Substitutions in a nanobody against the tellurite resistance protein TerB

The target is the tellurite resistance protein TerB from Bacteroidota, or one domain of it: MTSFFEHQRSSFKRNYLRNLIVLASADGSLEAEEKALITRIGLRRGLKAWQIDELLQDTTKHDLFLPESVANRMNMLFDLMELVYANRQVNENEIIYIKGILVAFQLPLSVMDDLTKLFENGTPTSIQWRDFVDEICTSTVQSK

The starting nanobody, numbered sequentially along its chain, is: EVQLVESGGGLVQAGGSLRLSCVASGIISDNNLMAWYRQPPGNERDWVATIYRSSTSYADSVKGRFTVSRDNAKNTLYLQMNSLEPEDTATYYCWDLRDQIWGQGTLVTVSS

Backbone model:
């Protein structure tokens, strides 16, 4: 059994979901709707239900997890924005968190305005999201 | 449990300089994103500067005048403010992303 590689993949998925849990906990506690959405996202990203339950019960503070690939960073940004706009009230602390994520991803804070427009009337389609990602990656590719 | 405490604010004349400090009760890590915000009297809280690993970022209004840095050995985040203007008058807050906590703030008043 290649348990070493399985632990590395599991660590990635766990740390990925921890970022979302930190965002959802911005006001101190998780509502049932937020837990349900985090669970749906976790399952979509390949975690098992019992792993998600462990993460939701974990109160340990963790540093920001920064995915190495651009694709994974953009997937995470999508999931974070879906979580922000899932409830009826956009939380200022959640917006501050997303702005921090943009800085960590080396994206301009003006991208927050674009994200707001994209999500405020509902979750974008896969095509809308792909077009947005292509636009952002084209306009921000300066170093490497 | 973790606390952030700002200090170094005060009254300064336009053109002057101040250095703000934010001491964390917990260990500061390069992987913890930390930021300075400010709230001018009667206004909303505005972003000033962020540090994450070796990267720093600044609001346009403070670029070239303010420098954010940190000393992990002292668990302290700094904001060096030069060429201060009356528009810089605000309560300055330290924030960290890991714990999503704010300090209590330190008042900076810039007189003309």
């Amino acid at each position: 059994m290649t348990s070493f590689f399985e632990h590395q993949r599991s660590s990635f998925k766990r740390n990925y979901l921890r970022n979302l849990i930190v965002l959802a906990s911005a006001d101190g506690s998780l509502e049932a709707e937020e837990k349900a959405l985090i669970t749906r996202i976790g399952l979509r990203r390949g975690l098992k239900a019992w792993q998600i339950d462990e993460l939701l019960q974990d109160t340990t503070k963790h540093d920001l997890f920064l995915p190495e690939s651009v694709a994974n960073r953009m997937n995470m940004l999508f999931d974070l924005m879906e979580l922000v706009y899932a409830n009826r009230q956009v939380n200022e602390n959640e917006i501050i968190y997303i702005k921090g994520i943009l800085v960590a991803f080396q994206l301009p804070l003006s991208v927050m305005d674009d994200l707001t427009k994209l999500f405020e009337n509902g979750t974008p389609t896969s095509i809308q999201w792909r077009d947005f990602v292509d636009e952002i990656c084209t306009s921000t590719v300066q170093s490497k | 449990e973790v606390q952030l405490v700002e200090s170094g604010g005060g009254l300064v004349q336009a053109g002057g300089s101040l250095r703000l400090s934010c001491v964390a009760s917990g260990i500061i890590s390069d992987n913890n994103l930390m930021a300075w915000y400010r709230q001018p009297p009667g206004n909303e809280r505005d972003w000033v500067a962020t540090i994450y690993r070796s990267s720093t970022s600044y609001a346009d209004s403070v670029k070239g005048r303010f420098t954010v840095s940190r000393d992990n050995a002292k668990n302290t985040l700094y904001l060096q403010m030069n060429s201060l203007e009356p528009e810089d008058t605000a309560t300055y807050y330290c924030w960290d992303l890991r714990d999503q906590i704010w300090g209590q703030g330190t008042l900076v008043t810039v007189s003309s």

All structures and outcomes here come from computation, and none is measured.

The first design has threonine in place of Ser29 in CDR1 and asparagine in place of Asp99 in CDR3. The outcome is a predicted gain in binding. Binder position 29 gives up its hydrogen bond to target Asp63, while position 99 still only grazes target Lys61. Binder Arg98 gains a hydrogen bond to that lysine's backbone, and binder Tyr52 leaves target Leu66. The new bond may steady CDR3, but neither substitution can be credited alone. This design becomes the reference, the best so far and the base for further changes.

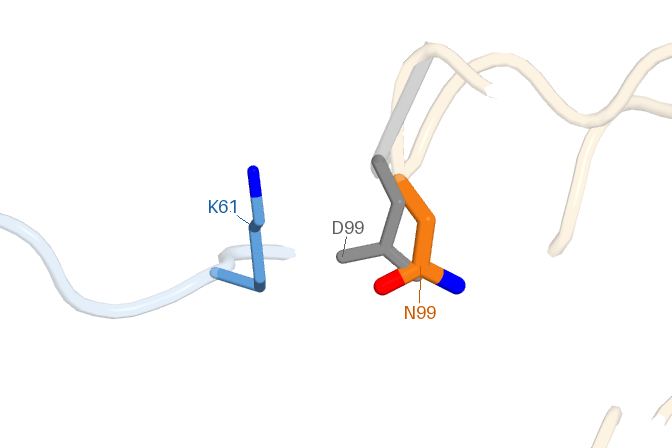
Asparagine (orange) in place of binder Asp99 (gray), with target Lys61 (blue). In every panel, a dashed line is a polar contact in that particular model; the text counts only contacts that most of the models share.

Isoleucine in place of Thr50, with serine in place of both Arg98 and Asn99, gives a binder predicted to be far looser than the reference. In CDR2, Ile50 keeps target Val103 and adds target Lys99. In CDR3, Ser98 retains only packing against target Lys61, losing the backbone hydrogen bond, the contact with target His62 and the salt bridge to target Asp63. Binder Ser99 has no lasting partner. Removing the arginine is a plausible cause, though it is not isolated.

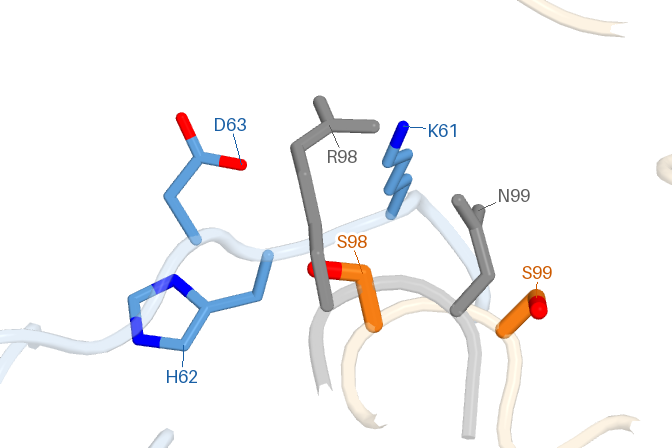
Serine in place of binder Arg98 and Asn99, with target Lys61, His62 and Asp63.

Proline in place of Tyr52 in CDR2 greatly destabilizes the modelled complex. The tyrosine rests against target Ala104, whereas the variant has no reliable placement on the target. Proline removes the aromatic ring and restricts the backbone, either of which could upset this loop.

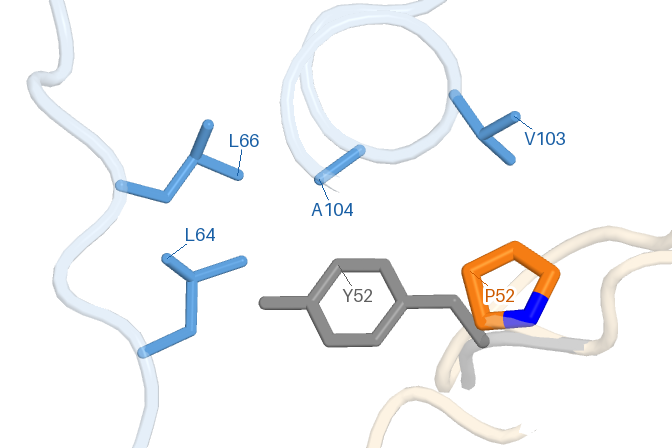
Proline in place of binder Tyr52, laid onto the earlier pose, with target Leu64, Leu66 and Ala104.

With phenylalanine in place of Tyr52 and tyrosine in place of Leu97, the predicted complex is much less stable. Binder Phe52 keeps the contact with target Ala104. In CDR3, the new tyrosine still meets target Leu64 and Tyr97, now hydrogen bonding to the latter, and trades target Gly100 for Val22. These contacts look reasonable and do not explain the loss.

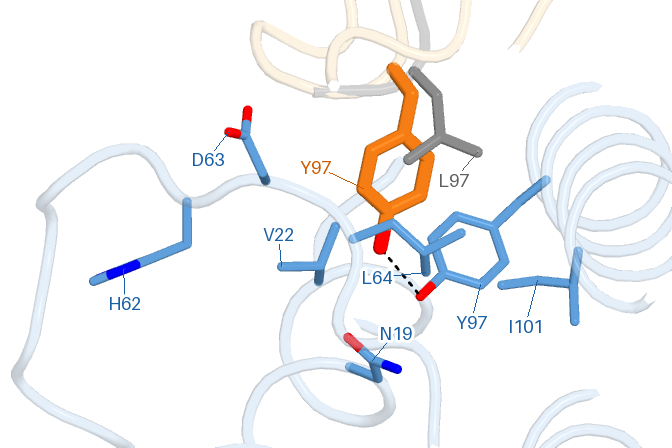
Tyrosine in place of binder Leu97, with target Val22, Leu64 and Tyr97.

The outcome of threonine in place of Ser54 and tyrosine in place of Leu97 is a predicted loss of binding. Position 54 in CDR2 has no steady partner in either form. The tyrosine again reaches target Val22 and leaves Gly100. Binder Tyr52 regains target Leu66, but binder Arg98 stops packing against target Asp63, suggesting that the larger ring disturbs its neighbour in this setting.

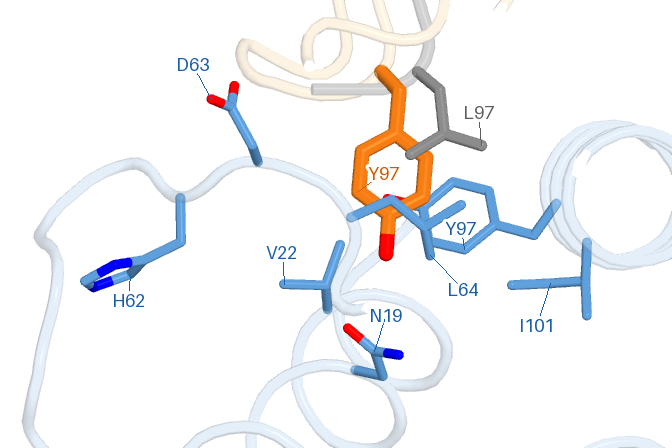
Tyrosine in place of binder Leu97, with target Val22, Asp63 and Leu64.

Leucine in place of both Thr50 and Arg98 is evaluated next, and the binder is expected to be far looser than the reference. In the reference, binder Thr50 meets target Val103 and binder Arg98 lies along target Lys61 to Asp63. The variant cannot be placed with confidence. Leucine offers neither the arginine's charge nor its hydrogen bonding, which may be part of the cost.

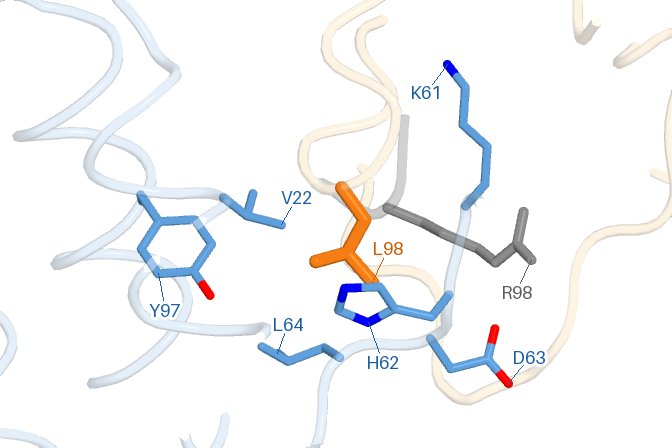
Leucine in place of binder Arg98, with target Lys61, His62 and Asp63.

Isoleucine in place of Ser55 in CDR2 stabilizes the modelled complex. The serine only brushes target Gln106, while the isoleucine packs against it, probably because its larger nonpolar side chain can cover the glutamine's methylene groups. The gain comes although binder Leu33, Trp95 and Leu97 lose contact with target Ala104, Tyr97 and Gly100, respectively. Ile55 joins Thr29 and Asn99 in the new reference.

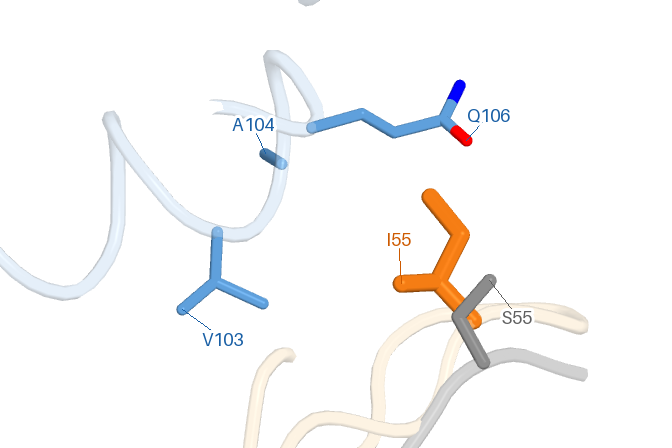
Isoleucine in place of binder Ser55, with target Val103, Ala104 and Gln106.

With phenylalanine in place of Asn31 and threonine in place of Trp95, the computed complex is far less stable. Asn31 in CDR1 normally sits against target Asp63, and Trp95 in CDR3 against target Ile96. No trustworthy pose emerges for the variant. A bulky ring beside a carboxylate and the loss of a broad hydrophobic surface could both contribute.

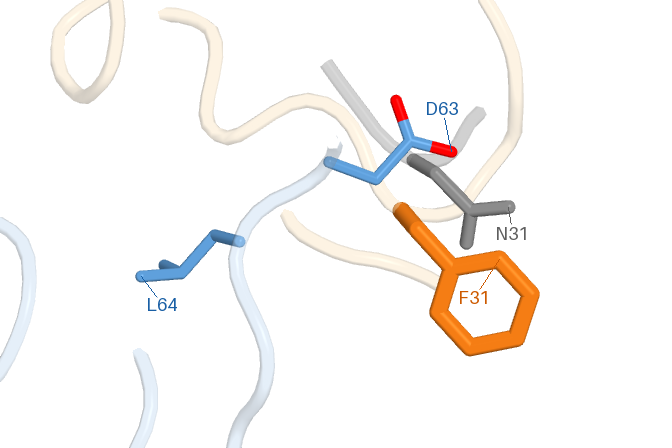
Phenylalanine in place of binder Asn31, with target Asp63 and Leu64.

The outcome of alanine in place of Leu33 and tryptophan in place of Tyr52 is a large loss of predicted binding. Leu33 in CDR1 covers target Gly100, which alanine hardly reaches. The binder adopts a different pose, with position 52 moving from target Leu64 and Ala104 to target Leu23, Tyr97 and Ile101. Shrinking one side chain while enlarging the other seems to spoil the original fit.

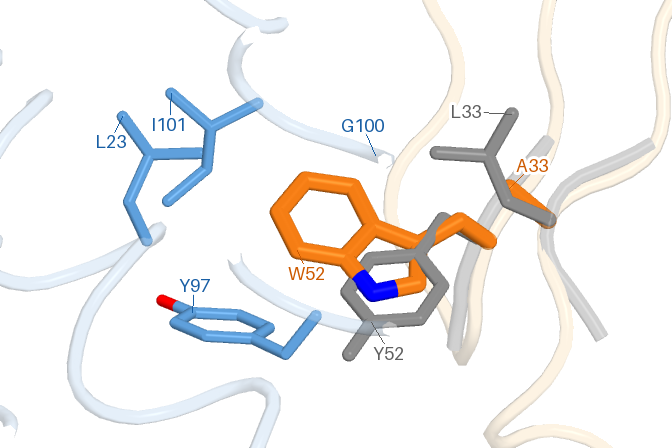
Tryptophan in place of binder Tyr52 and alanine in place of Leu33, with the old binder laid onto the new pose beside target Leu23, Tyr97, Gly100 and Ile101.

Leucine in place of Arg53, phenylalanine in place of Arg98 and glutamine in place of Asn99 give a binder predicted to be much looser than the reference. Binder Arg53 and Asn99 only skim target Leu66 and Lys61, respectively, whereas binder Arg98 supplies the salt bridge to target Asp63. That makes position 98 the likeliest source of the loss, but the variant's pose is too uncertain to confirm it.

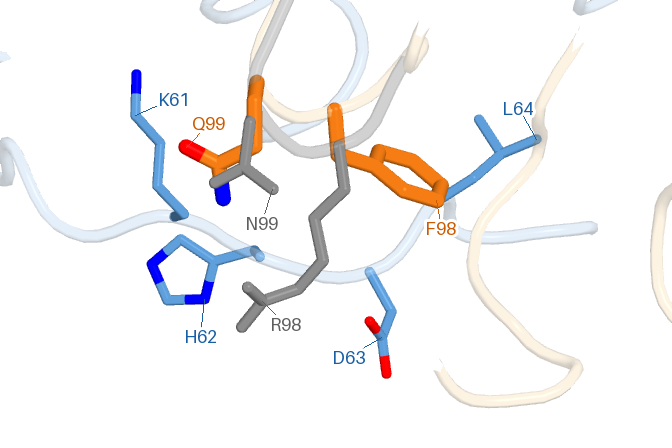
Phenylalanine in place of binder Arg98 and glutamine in place of Asn99, laid onto the earlier pose, with target Lys61 to Leu64.

Isoleucine in place of Asn31 strongly destabilizes the predicted complex. The asparagine lies against target Asp63, and the isoleucine finds no steady partner. As this is the only substitution, the loss belongs to binder position 31. A small polar amide presumably suits the neighbouring carboxylate better than a branched hydrocarbon does.

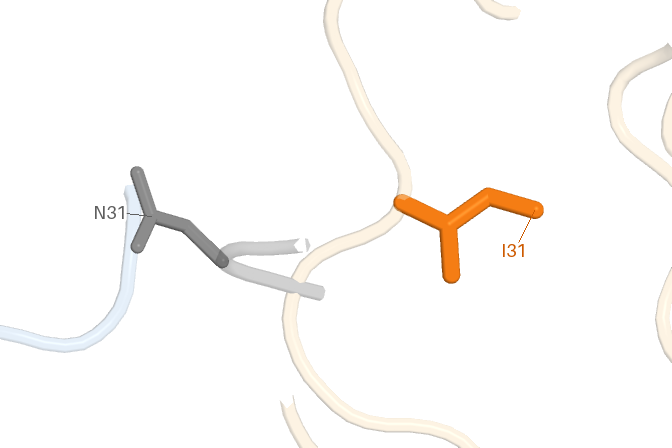
Isoleucine in place of binder Asn31, with the old binder laid onto the new pose.

With leucine in place of Tyr52, proline in place of Leu97 and asparagine in place of Gln100, the modelled complex is far less stable. In the reference, binder Tyr52 meets target Leu64 and Ala104, binder Leu97 meets target Leu64 and Tyr97, and binder Gln100 meets target Val22. The variant has no dependable pose. Each side chain loses reach, and proline may also distort CDR3, but the effects cannot be separated.

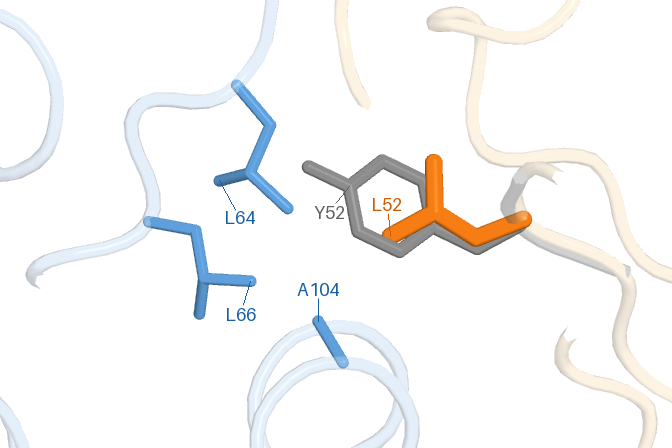
Leucine in place of binder Tyr52, laid onto the earlier pose, with target Leu64, Leu66 and Ala104.

The outcome of tyrosine in place of Leu97, on its own, is a large predicted loss of binding. The ring keeps target Leu64 and Tyr97, hydrogen bonds to the latter and adds target Val22, while binder Arg98 again loses its packing against target Asp63. In this background, the new contacts appear not to repay the cost of accommodating the ring.

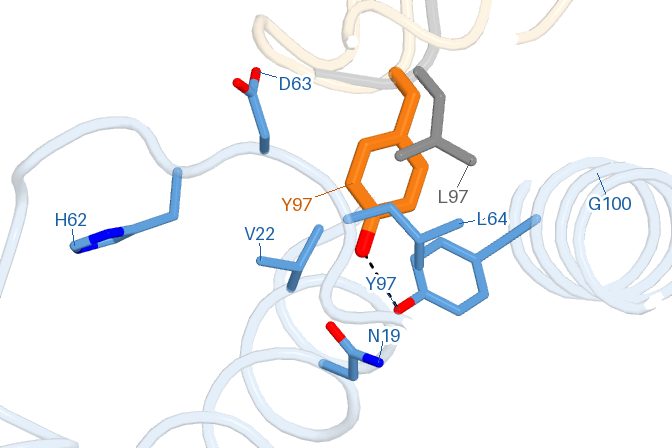
Tyrosine in place of binder Leu97, with target Val22, Asp63, Leu64 and Tyr97.

Isoleucine in place of Leu33 is evaluated next, and the binder is computed to be far looser than the reference. Binder Ile33 keeps target Gly100 and adds target Leu64, which binder Leu97 loses. Binder Thr29 gains a hydrogen bond to target Asp63, and binder Tyr52 reaches target Leu66. Branching nearer the backbone may disturb local packing, but the contacts do not account for so large a loss.

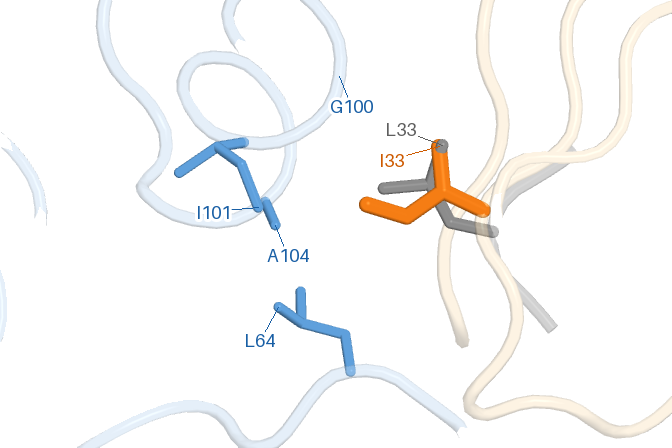
Isoleucine in place of binder Leu33, with target Leu64 and Gly100.

Tyrosine in place of both Leu33 and Arg98 greatly destabilizes the modelled complex. The original side chains meet target Gly100 and the target loop from Lys61 to Asp63, respectively, and the variant cannot be positioned reliably. A ring at binder position 33 may crowd the target helix, and one at 98 cannot form a salt bridge.

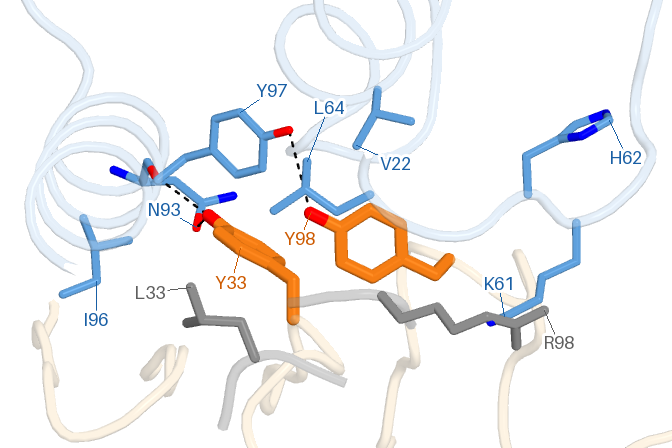
Tyrosine in place of binder Arg98 and Leu33, with target Lys61, His62, Leu64, Ile96 and Tyr97.

With threonine in place of Ser54 alone, the predicted complex is about equally stable. Neither side chain has a lasting contact with the target, although binder Trp95 regains target Tyr97. This suggests that the earlier loss with Thr54 came from the accompanying tyrosine. The reference keeps Ser54.

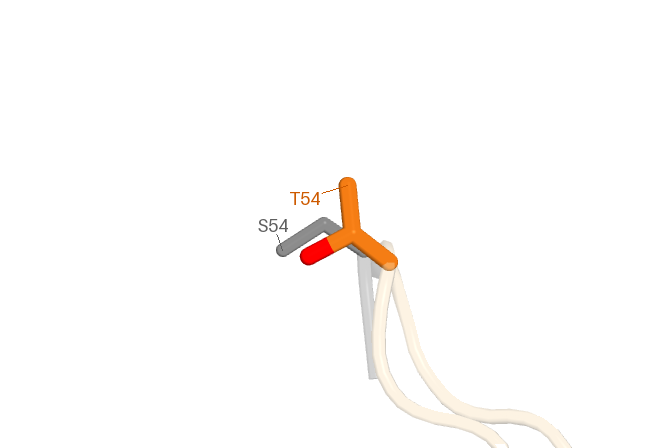
Threonine in place of binder Ser54.

The outcome of phenylalanine in place of Tyr52, glutamate in place of Ser57... 

That sequence of substitutions is taken up after another design, with lysine in place of Asn31 and phenylalanine in place of Ser57, whose outcome is a large predicted loss of binding. In the reference, binder Asn31 meets target Asp63 and Ser57 in CDR2 meets target Val103. Lysine might seem suited to the aspartate and phenylalanine to the valine, yet no credible pose results. Either may be too large for its site.

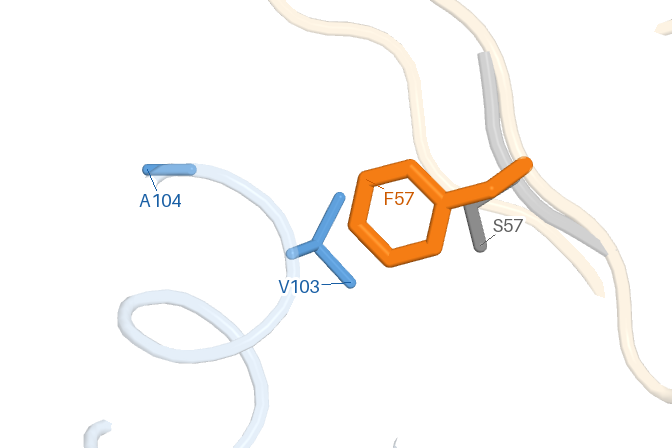
Phenylalanine in place of binder Ser57, laid onto the earlier pose, with target Val103 and Ala104.

Phenylalanine in place of Tyr52, glutamate in place of Ser57 and tyrosine in place of Leu97 give a binder predicted to be tighter than the reference. Binder Phe52 keeps target Ala104 and shifts from target Leu64 to Leu66, while binder Glu57 stays against target Val103. Binder Tyr97 keeps target Leu64 and Tyr97 and adds target Val22 and Asp63. Binder Trp95 and Gln100 now pack against target Tyr97, the glutamine also hydrogen bonding to it, while binder Arg98 loses its bond to the backbone of target Lys61. The same aromatic pair fares badly without Ile55 and Glu57, so its effect seems to depend on the rest of CDR2, and no single substitution can take the credit. All three are carried forward.

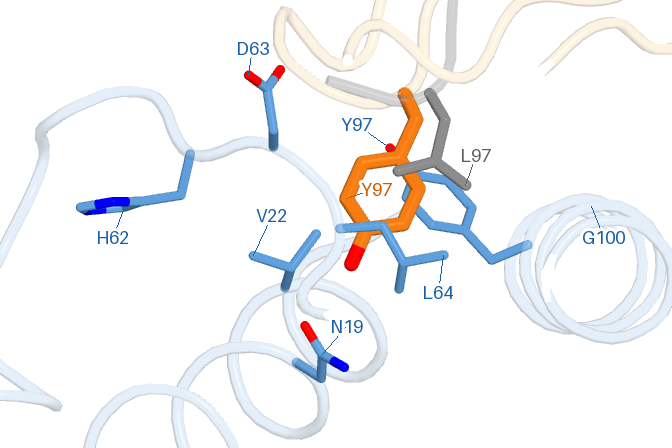
Tyrosine in place of binder Leu97, with target Val22, Asp63, Leu64 and Tyr97.

This design is the best overall, with a confidently modelled interface and far better predicted binding than the start. It carries Thr29, Phe52, Ile55, Glu57, Tyr97 and Asn99: EVQLVESGGGLVQAGGSLRLSCVASGIITDNNLMAWYRQPPGNERDWVATIFRSITEYADSVKGRFTVSRDNAKNTLYLQMNSLEPEDTATYYCWDYRNQIWGQGTLVTVSS

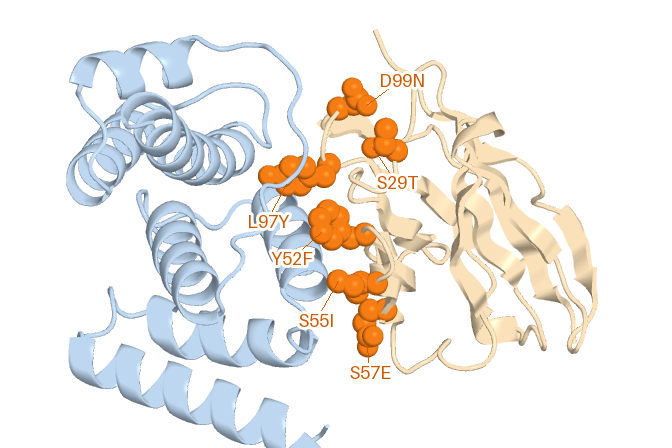
The final complex, with the target pale blue, the binder pale orange and the side chains that differ from the start as orange spheres.

The predictions favor a largely hydrophobic binder face against the target's helical surface. Binder Tyr37, Trp95 and Trp102 gather on target Ile96, binder Leu33 covers target Gly100, and binder Trp47 meets target Leu109. In CDR2, they favor tyrosine or phenylalanine at 52 against target Ala104, isoleucine at 55 against target Gln106, and Thr50 with serine or glutamate at 57 beside target Val103.

Along the target loop from Lys61 to Asp63, they favor polar partners: asparagine at binder position 31 and arginine at 98 for the salt bridge. Every design lacking that arginine fares far worse, although each carries other substitutions too. Binder Gln100 adds hydrogen bonds to target Tyr97 and the backbone of target Val22. Binder position 97 takes leucine, with tyrosine favored only in the company of Phe52, Ile55 and Glu57. The predictions argue against isoleucine at binder position 31 or 33, proline at 52, and assuming that a side chain fits better simply because it touches more of the target.